# Nanobody replacements against a putative zinc ribbon protein

The starting design is a nanobody (VHH) modelled with all three CDR loops and part of its framework against a putative zinc ribbon domain-containing protein from Bacteria candidate phyla.

Starting design: QVQLVESGGGMVQPGGSLRLSCAASGFKFSAFWMHWVRRAPGKGPEWVSTIQGYNDNTYYADSVKGRFTISRDNAKNTLYLQMNSLKPEDTALYYCAKVDWSFFGGRARKRYWGQGTQVTVSS

Target: MTQCIACSMPMVNKEDFGCGNEKALTCIHCTKADGTVKSCEEIFEGGVRFFMSATSASRLEAEKLTRKNMKSLSHWQDKKCSCLDGEVATDKEFGEAMGRL

The predicted pose of the binder on its target:
């Protein structure tokens, strides 16, 4: 059992893994049809849409929350991704949003 | 199958301490983010604290920061909330919560919580 390296989603069942491959390091949502990892831009936009829908956050708030989540993962810490260069949610803002899910 | 059972509540004077426990079963406890939520009389639910799965990063509401500590014991499948310097406004029914989610599937899928444990802070 593991956590998606790109978005932190728990991968508990086979269908959670990219392409149903239990050896994948990324989840079904962060993996392209060919088994490769989606781009930083694609994953960032997916996170923004998630927070807007699930927490009723504005786009700007959802961007801050998405940056908080992605920047906490070592996968992104050594990669150049301009999407992650903006304002990051505080611990309070992130915890409150996660508590509302 | 998912079960969450809160305990450890009680009556305490202002300034006192309590430790809440949440016994979890029916899921892979260590993988999931776990939350404490409270409901004061006549009010809706208020998020209190969160502990992240796998890396145990913690988050707190401003109203409890510095006084409450969330923790977990993955070997015992148990979530804890250490509450110090308790105030009358901390009086509430406290729930632990697990949220099933697909981050990029568009929404949280389901939230599970127990029956809660009552904390009453009064002289």
């Amino acid at each position: 059992m593991t956590q998606c390296i790109a978005c932190s989603m728990p991968m508990v069942n086979k269908e959670d893994f990219g392409c149903g491959n239990e050896k994948a390091l990324t989840c079904i949502h962060c993996t392209k049809a060919d088994g490769t990892v989606k781009s930083c831009e694609e994953i960032f936009e997916g996170g923004v849409r998630f927070f807007m829908s699930a927490t009723s956050a504005s786009r700007l708030e959802a961007e801050k929350l998405t940056r908080k989540n992605m920047k906490s993962l070592s996968h992104w810490q050594d990669k150049k991704c301009s999407c992650l260069d903006g304002e990051v949610a505080t611990d309070k803002e992130f915890g409150e949003a996660m508590g509302r899910l | 199958q998912v079960q969450l059972v809160e305990s450890g509540g009680g009556m305490v004077q202002p300034g006192g301490s309590l430790r809440l426990s949440c016994a979890a079963s029916g899921f892979k406890f260590s993988a999931f983010w776990m939350h404490w939520v409270r409901r004061a009389p006549g009010k809706g639910p208020e998020w209190v604290s969160t502990i992240q799965g796998y890396n145990d990063n913690t988050y707190y509401a401003d109203s409890v920061k510095g006084r409450f500590t969330i923790s977990r014991d993955n070997a015992k499948n148990t979530l804890y909330l250490q509450m110090n310097s308790l105030k009358p406004e901390d009086t509430a029914l406290y729930y632990c919560a697990k949220v099933d989610w697909s981050f990029f599937g568009g929404r949280a899928r389901k939230r599970y919580w127990g029956q809660g444990t009552q904390v009453t802070v009064s002289s």

All structures and binding outcomes here are computational estimates, and none has been measured. Numbering is sequential along each chain, not by an antibody scheme, and residues belong to the binder unless labelled as the target's.

CDR1 and CDR2 meet the target's N-terminal segment, while W33, H35, W47 and Y59 lie along the target helix spanning D91 to G99. In CDR3, F103 and F104 reach helices carrying target H29 and F50, and V99, A108 and R111 gather around the target's last residue, L101. This design is the first incumbent, the best so far, from which each mutant is made and against which it is judged.

## 1. V99G+F103M+R111Y

In CDR3, V99 touches target L101, F103 rests against target F50 and F51, and R111 hydrogen-bonds to the target's C-terminal backbone. The predicted effect is negative, and the incumbent stays. The mutant cannot be placed reliably, so contacts do not explain the loss.

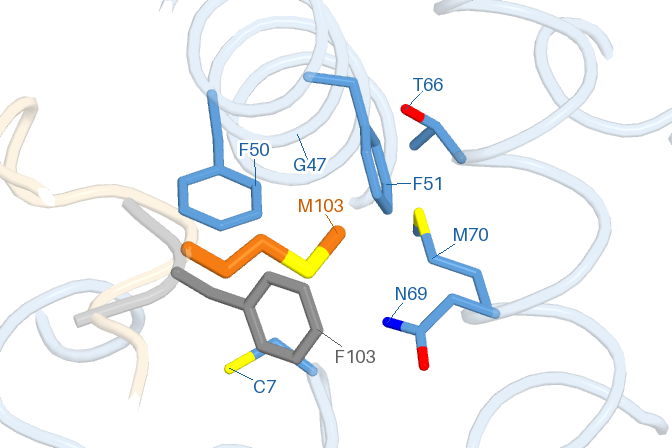
F103M near target F50, F51 and N69, with the old side chain gray, the new one orange and target residues blue. Each close-up shows one of several predicted models, with close polar atoms joined by dashes; the description keeps to bonds found in a majority of the models.

## 2. W101Y

W101 in CDR3 only grazes target S8, M9 and P10. The replacement is predicted to be tolerated but is not retained. Tyrosine contacts target M98 and L101 instead, suggesting that either aromatic ring can be accommodated.

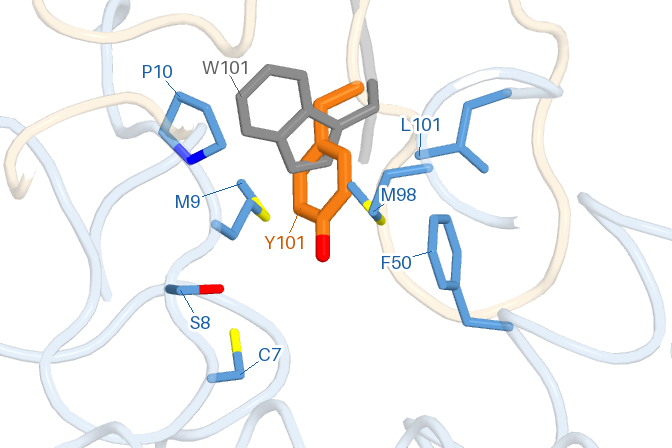
W101Y among target S8, M9, P10, M98 and L101.

## 3. F103N

F103 lies against the aromatic target pair F50 and F51. Predicted binding is about unchanged, and the incumbent stands. Asparagine finds no lasting partner, while W47 gains a hydrogen bond to the target G95 backbone and W101 meets target M9, perhaps offsetting the lost ring.

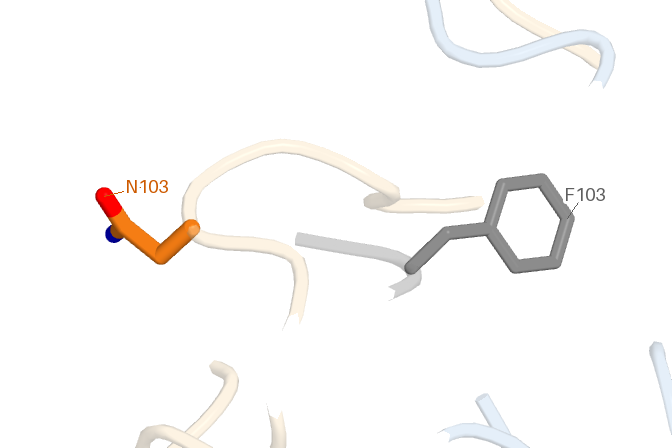
F103N, with the old binder superimposed on the new pose and no target residue near enough to draw.

## 4. F104I

F104 in CDR3 contacts target H29, C30, I43 and G46. Isoleucine is predicted to be harmless, though it is not adopted. It keeps only target H29, which suggests that the ring's wider contacts bring little net benefit.

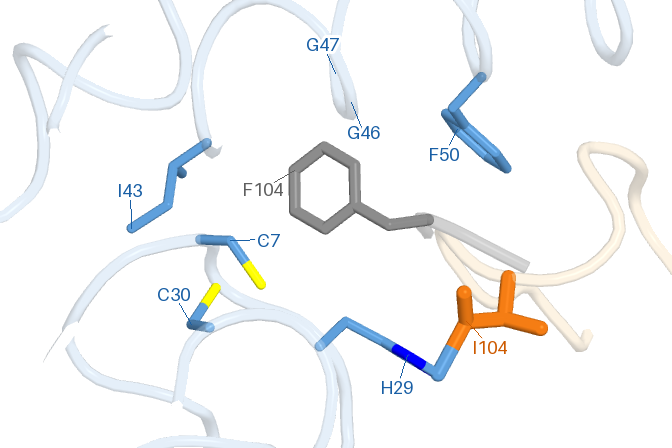
F104I beside target H29, C30, I43 and G46.

## 5. W33Y+Y54D+F103N

W33 in CDR1 touches target F94 and M98, Y54 in CDR2 covers target M1 to Q3, and F103 meets target F50 and F51. The mutant is predicted to bind more tightly and becomes the incumbent.

The pose shifts: Y33 keeps target M98, D54 hydrogen-bonds to target T2 and Q3, and N103 has no persistent contact. A short polar side chain may suit the target's N-terminal loop better than a ring does, but D54 is not tested alone.

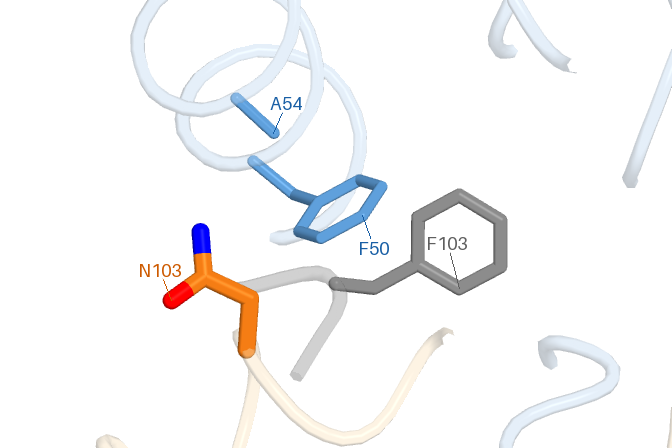
F103N near target F50 and A54, with the old binder superimposed on the new pose.

## 6. F32I+Y59R

F32 in CDR1 sits against target P10 and V12, and Y59 in CDR2 against target D91 and F94. The pair is predicted to be very damaging and is discarded. No dependable pose emerges. Lost aromatic packing at either site is a possible cause.

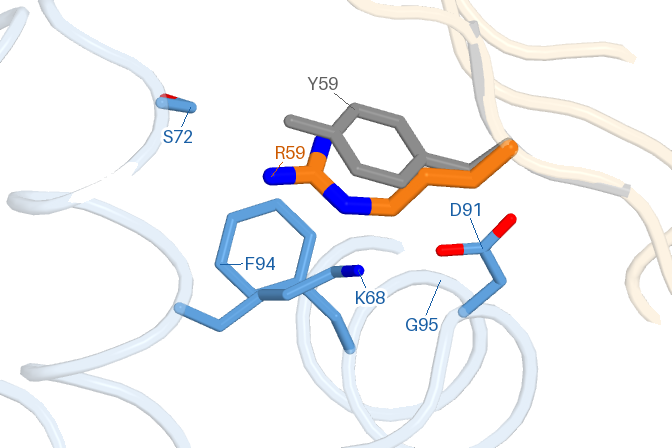
Y59R near target K68, D91 and F94, with the mutant superimposed on the earlier pose.

## 7. A31Y+Y59I

A31 in CDR1 touches target T2 and P10, while Y59 contacts target D91 and F94. The predicted effect is strongly negative, leaving the incumbent in place. The mutant's position is uncertain. Tyrosine may crowd the target loop, or isoleucine may substitute poorly for the ring at 59.

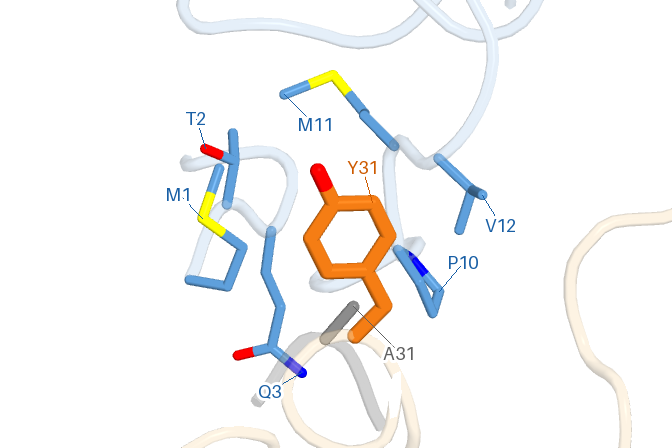
A31Y beside target T2, Q3 and P10.

## 8. F104G

F104 now contacts target C7, M9, H29, G47 and F50. Removing its side chain is predicted to be advantageous, and G104 is carried forward. Glycine scarcely reaches target H29, but H35 gains a hydrogen bond to the target G99 backbone and W101 meets target N69. Less bulk or more backbone freedom may let neighbouring residues settle.

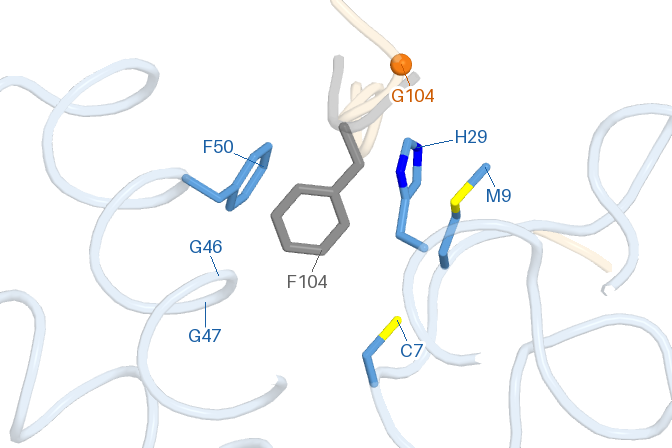
F104G among target C7, M9, H29 and F50.

## 9. V99T+W101Y

V99 touches target L101, and W101 spreads across target S8 to P10, F50, F51, N69, M98 and L101. Together the replacements are predicted to be helpful, and both enter the incumbent.

T99 hydrogen-bonds to the target M98 backbone, Y101 nestles among target C7, M9, F50, F51 and M98, and N103 reaches target C30 and G46. Threonine adds a hydroxyl to a valine-like shape, a plausible advantage. W101Y alone is neutral in mutant 2, but the background differs, so the credit cannot be divided.

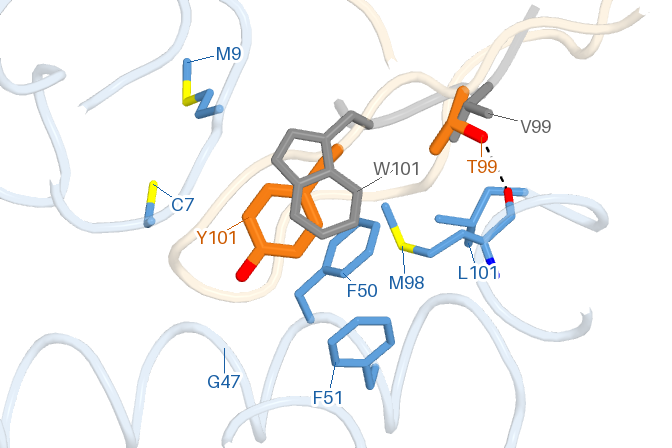
V99T+W101Y with target M9, F50, F51, M98 and L101.

## 10. A108P

A108 in CDR3 touches target L101. Proline is predicted to be tolerated, and the incumbent is unchanged. It contacts target A54 instead, apparently an even trade of small nonpolar contacts.

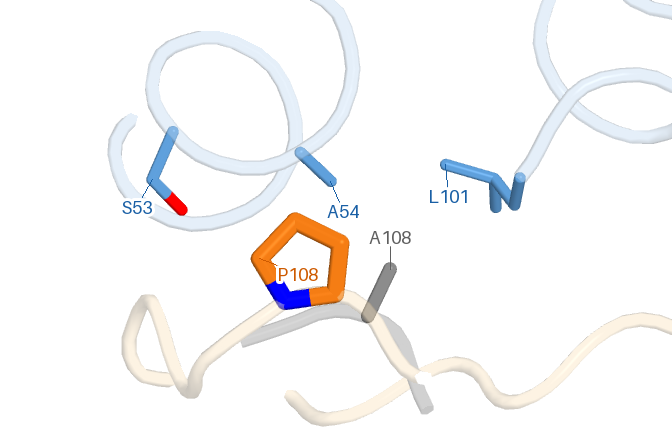
A108P near target S53, A54 and L101.

## 11. Q52N

Q52 in CDR2 lightly brushes target Q3, S8, S72 and L73. The predicted effect is neutral, so glutamine stays. The shorter amide only skims target Q3, consistent with a peripheral role, although A31 and Y33 lose hydrogen bonds.

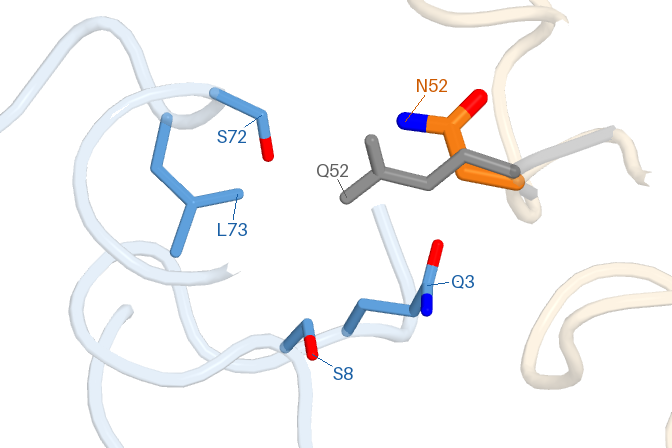
Q52N near target Q3, S8, S72 and L73.

## 12. D54Y+Y101W+N103F

D54 hydrogen-bonds to target Q3, Y101 occupies the patch around target F50, and N103 hydrogen-bonds with target H29 and G47. With these starting residues restored, the mutant is predicted to bind much more weakly and is dropped.

Y54 merely touches target Q3, W101 keeps target F50 and F51, and F103 reaches target I43, T66 and N69. The hydrogen bonds at 54 and 103 disappear, and their loss, perhaps with crowding by larger rings, may explain the decline.

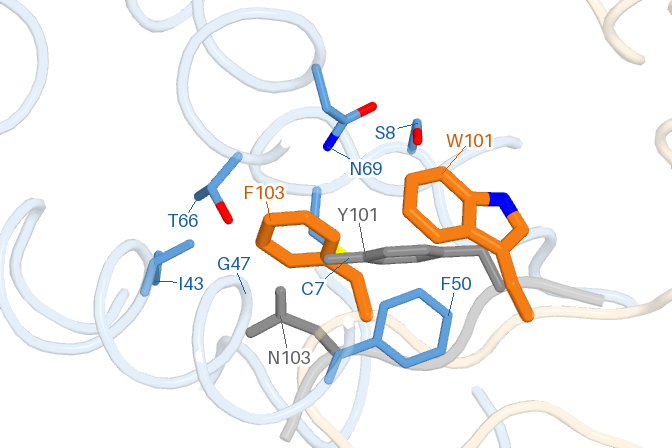
Y101W+N103F among target C7, I43, G47, F50 and N69.

## 13. A31L+Y59T

A31 touches target T2 and P10 and bonds through its backbone to target Q3, while Y59 lies against target K68, D91 and F94. The combination is predicted to be very harmful and is not kept. No trustworthy placement results. All three mutants lacking Y59 fare badly, which suggests that its ring matters, but each also alters CDR1.

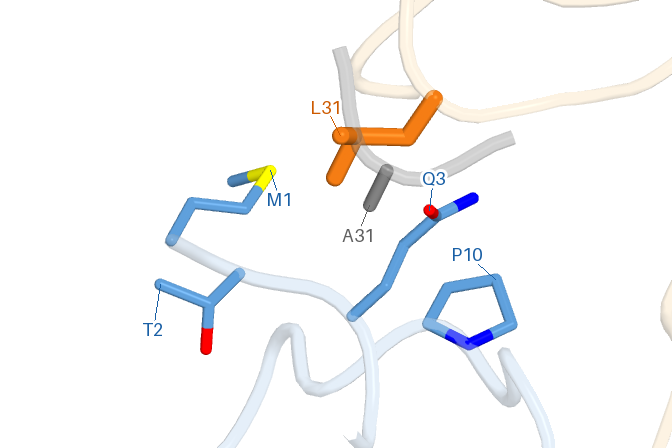
A31L beside target M1, T2, Q3 and P10.

## 14. G104Y

G104 shares a backbone-to-backbone hydrogen bond with target G46. Tyrosine is predicted to be damaging, so glycine remains. The ring touches target H29, but the backbone bond is lost, as is the packing of T99 against target M98. As in mutant 8, glycine seems to allow a better loop fit than a bulky residue.

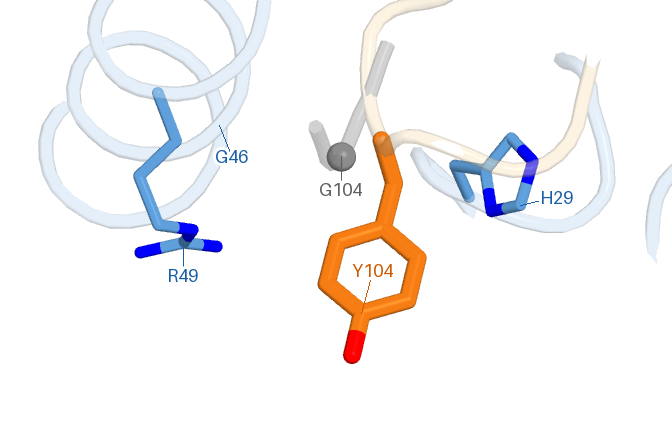
G104Y near target H29, G46 and R49.

## 15. Y101F+N103T

Y101 contacts target C7, M9, F50, F51 and M98, while N103 touches target C7, C30 and G46 and bonds with target H29 and G47. The predicted effect is negative, and neither replacement is retained. F101 keeps the aromatic partners but loses target C7 and M9, and T103 keeps only target C7 and G47. Either altered fit could be responsible.

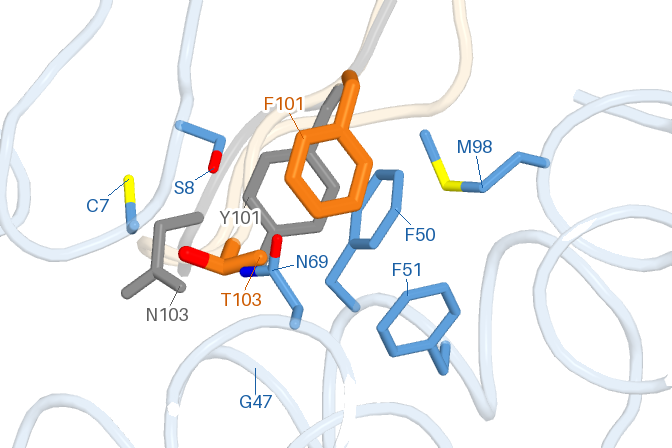
Y101F+N103T among target C7, G47, F50, F51 and M98.

## 16. N103F

N103 sits by target C7, C30 and G46, with its side chain bonded to the target G47 backbone. The mutant is predicted to bind more weakly and is set aside. Phenylalanine touches target C7, G47 and F50 but cannot supply that hydrogen bond. The reverse exchange is neutral in mutant 3, so asparagine's value probably depends on how the surrounding loop sits.

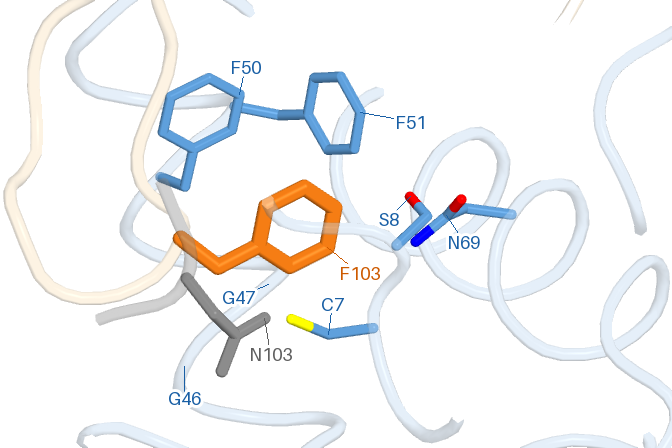
N103F beside target C7, G46, G47 and F50.

## 17. R111E

R111 rests against target R100 and L101 and hydrogen-bonds to their backbone. The charge reversal is predicted to be highly advantageous, and the mutant becomes the incumbent. E111 forms a salt bridge with target R100, while framework V37, P45 and W47 close around target L101. Exchanging like-charge repulsion for attraction probably helps the target's tail settle against the framework.

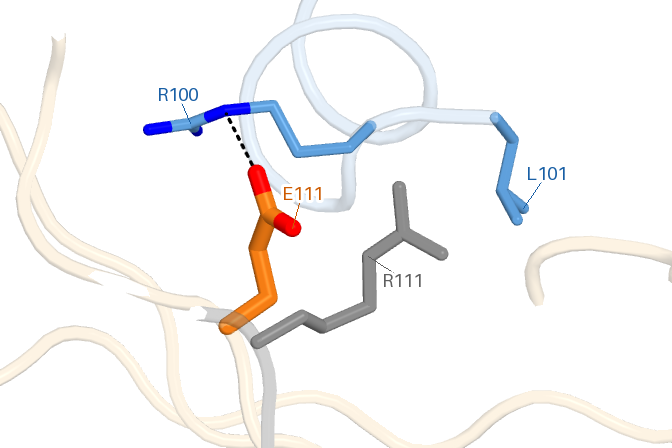
R111E with target R100 and L101.

## 18. G106I

G106 in CDR3 hydrogen-bonds through its backbone to target S53. Isoleucine is predicted to be harmless but is not taken up. It makes no consistent target contact, while G104 regains its backbone bond with target G46, possibly in compensation.

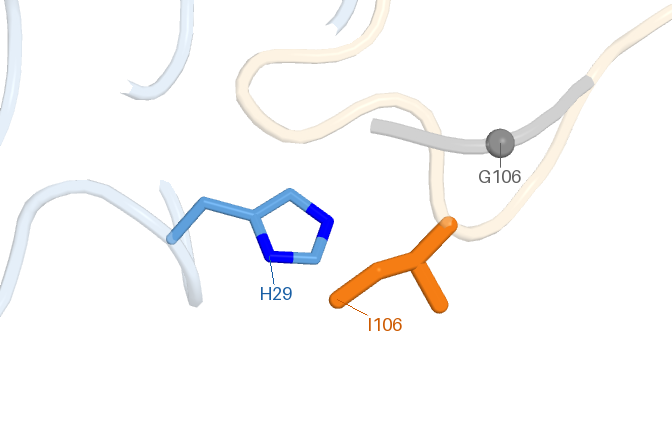
G106I near target H29, with the old binder superimposed on the new pose.

## The final design and what the predictions favor

The best design is mutant 17, which carries W33Y+Y54D+V99T+W101Y+F103N+F104G+R111E. It is predicted to bind much more tightly than the starting design, and its interface is modelled with confidence.

Final design: QVQLVESGGGMVQPGGSLRLSCAASGFKFSAFYMHWVRRAPGKGPEWVSTIQGDNDNTYYADSVKGRFTISRDNAKNTLYLQMNSLKPEDTALYYCAKTDYSNGGGRARKEYWGQGTQVTVSS

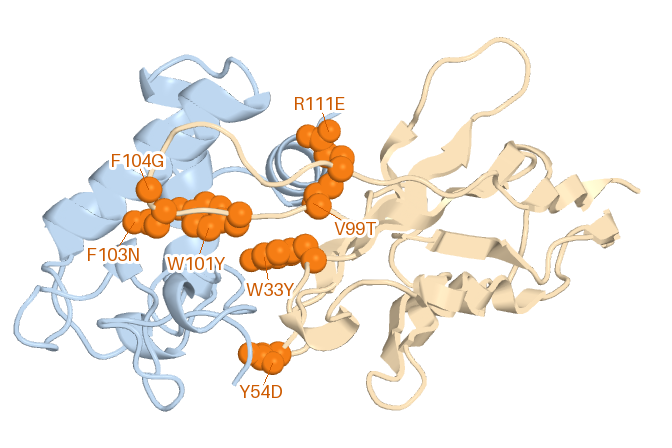
The final complex, with the target pale blue, the binder pale orange and side chains that differ from the start as orange spheres.

Single replacements give the clearest guidance. The predictions favor an acidic residue at binder position 111 facing target R100, glycine at 104 and, in the remodelled loop, asparagine at 103 to bond with the target backbone near G47. Combined replacements also support D54 at the target's N-terminus, T99 against the target M98 backbone, Y33 beside target S8 and M98, and Y101 in the nonpolar patch around target F50 and F51. Hydrophobic framework residues cradle target L101 in the final model.

Positions 52, 106 and 108 tolerate the replacements tried. The predictions argue against aromatic rings at 103 and 104 in the final loop and against arginine at 111. They also favor keeping a small A31 and aromatic F32 and Y59, although these three are changed only in pairs and their separate contributions remain unresolved.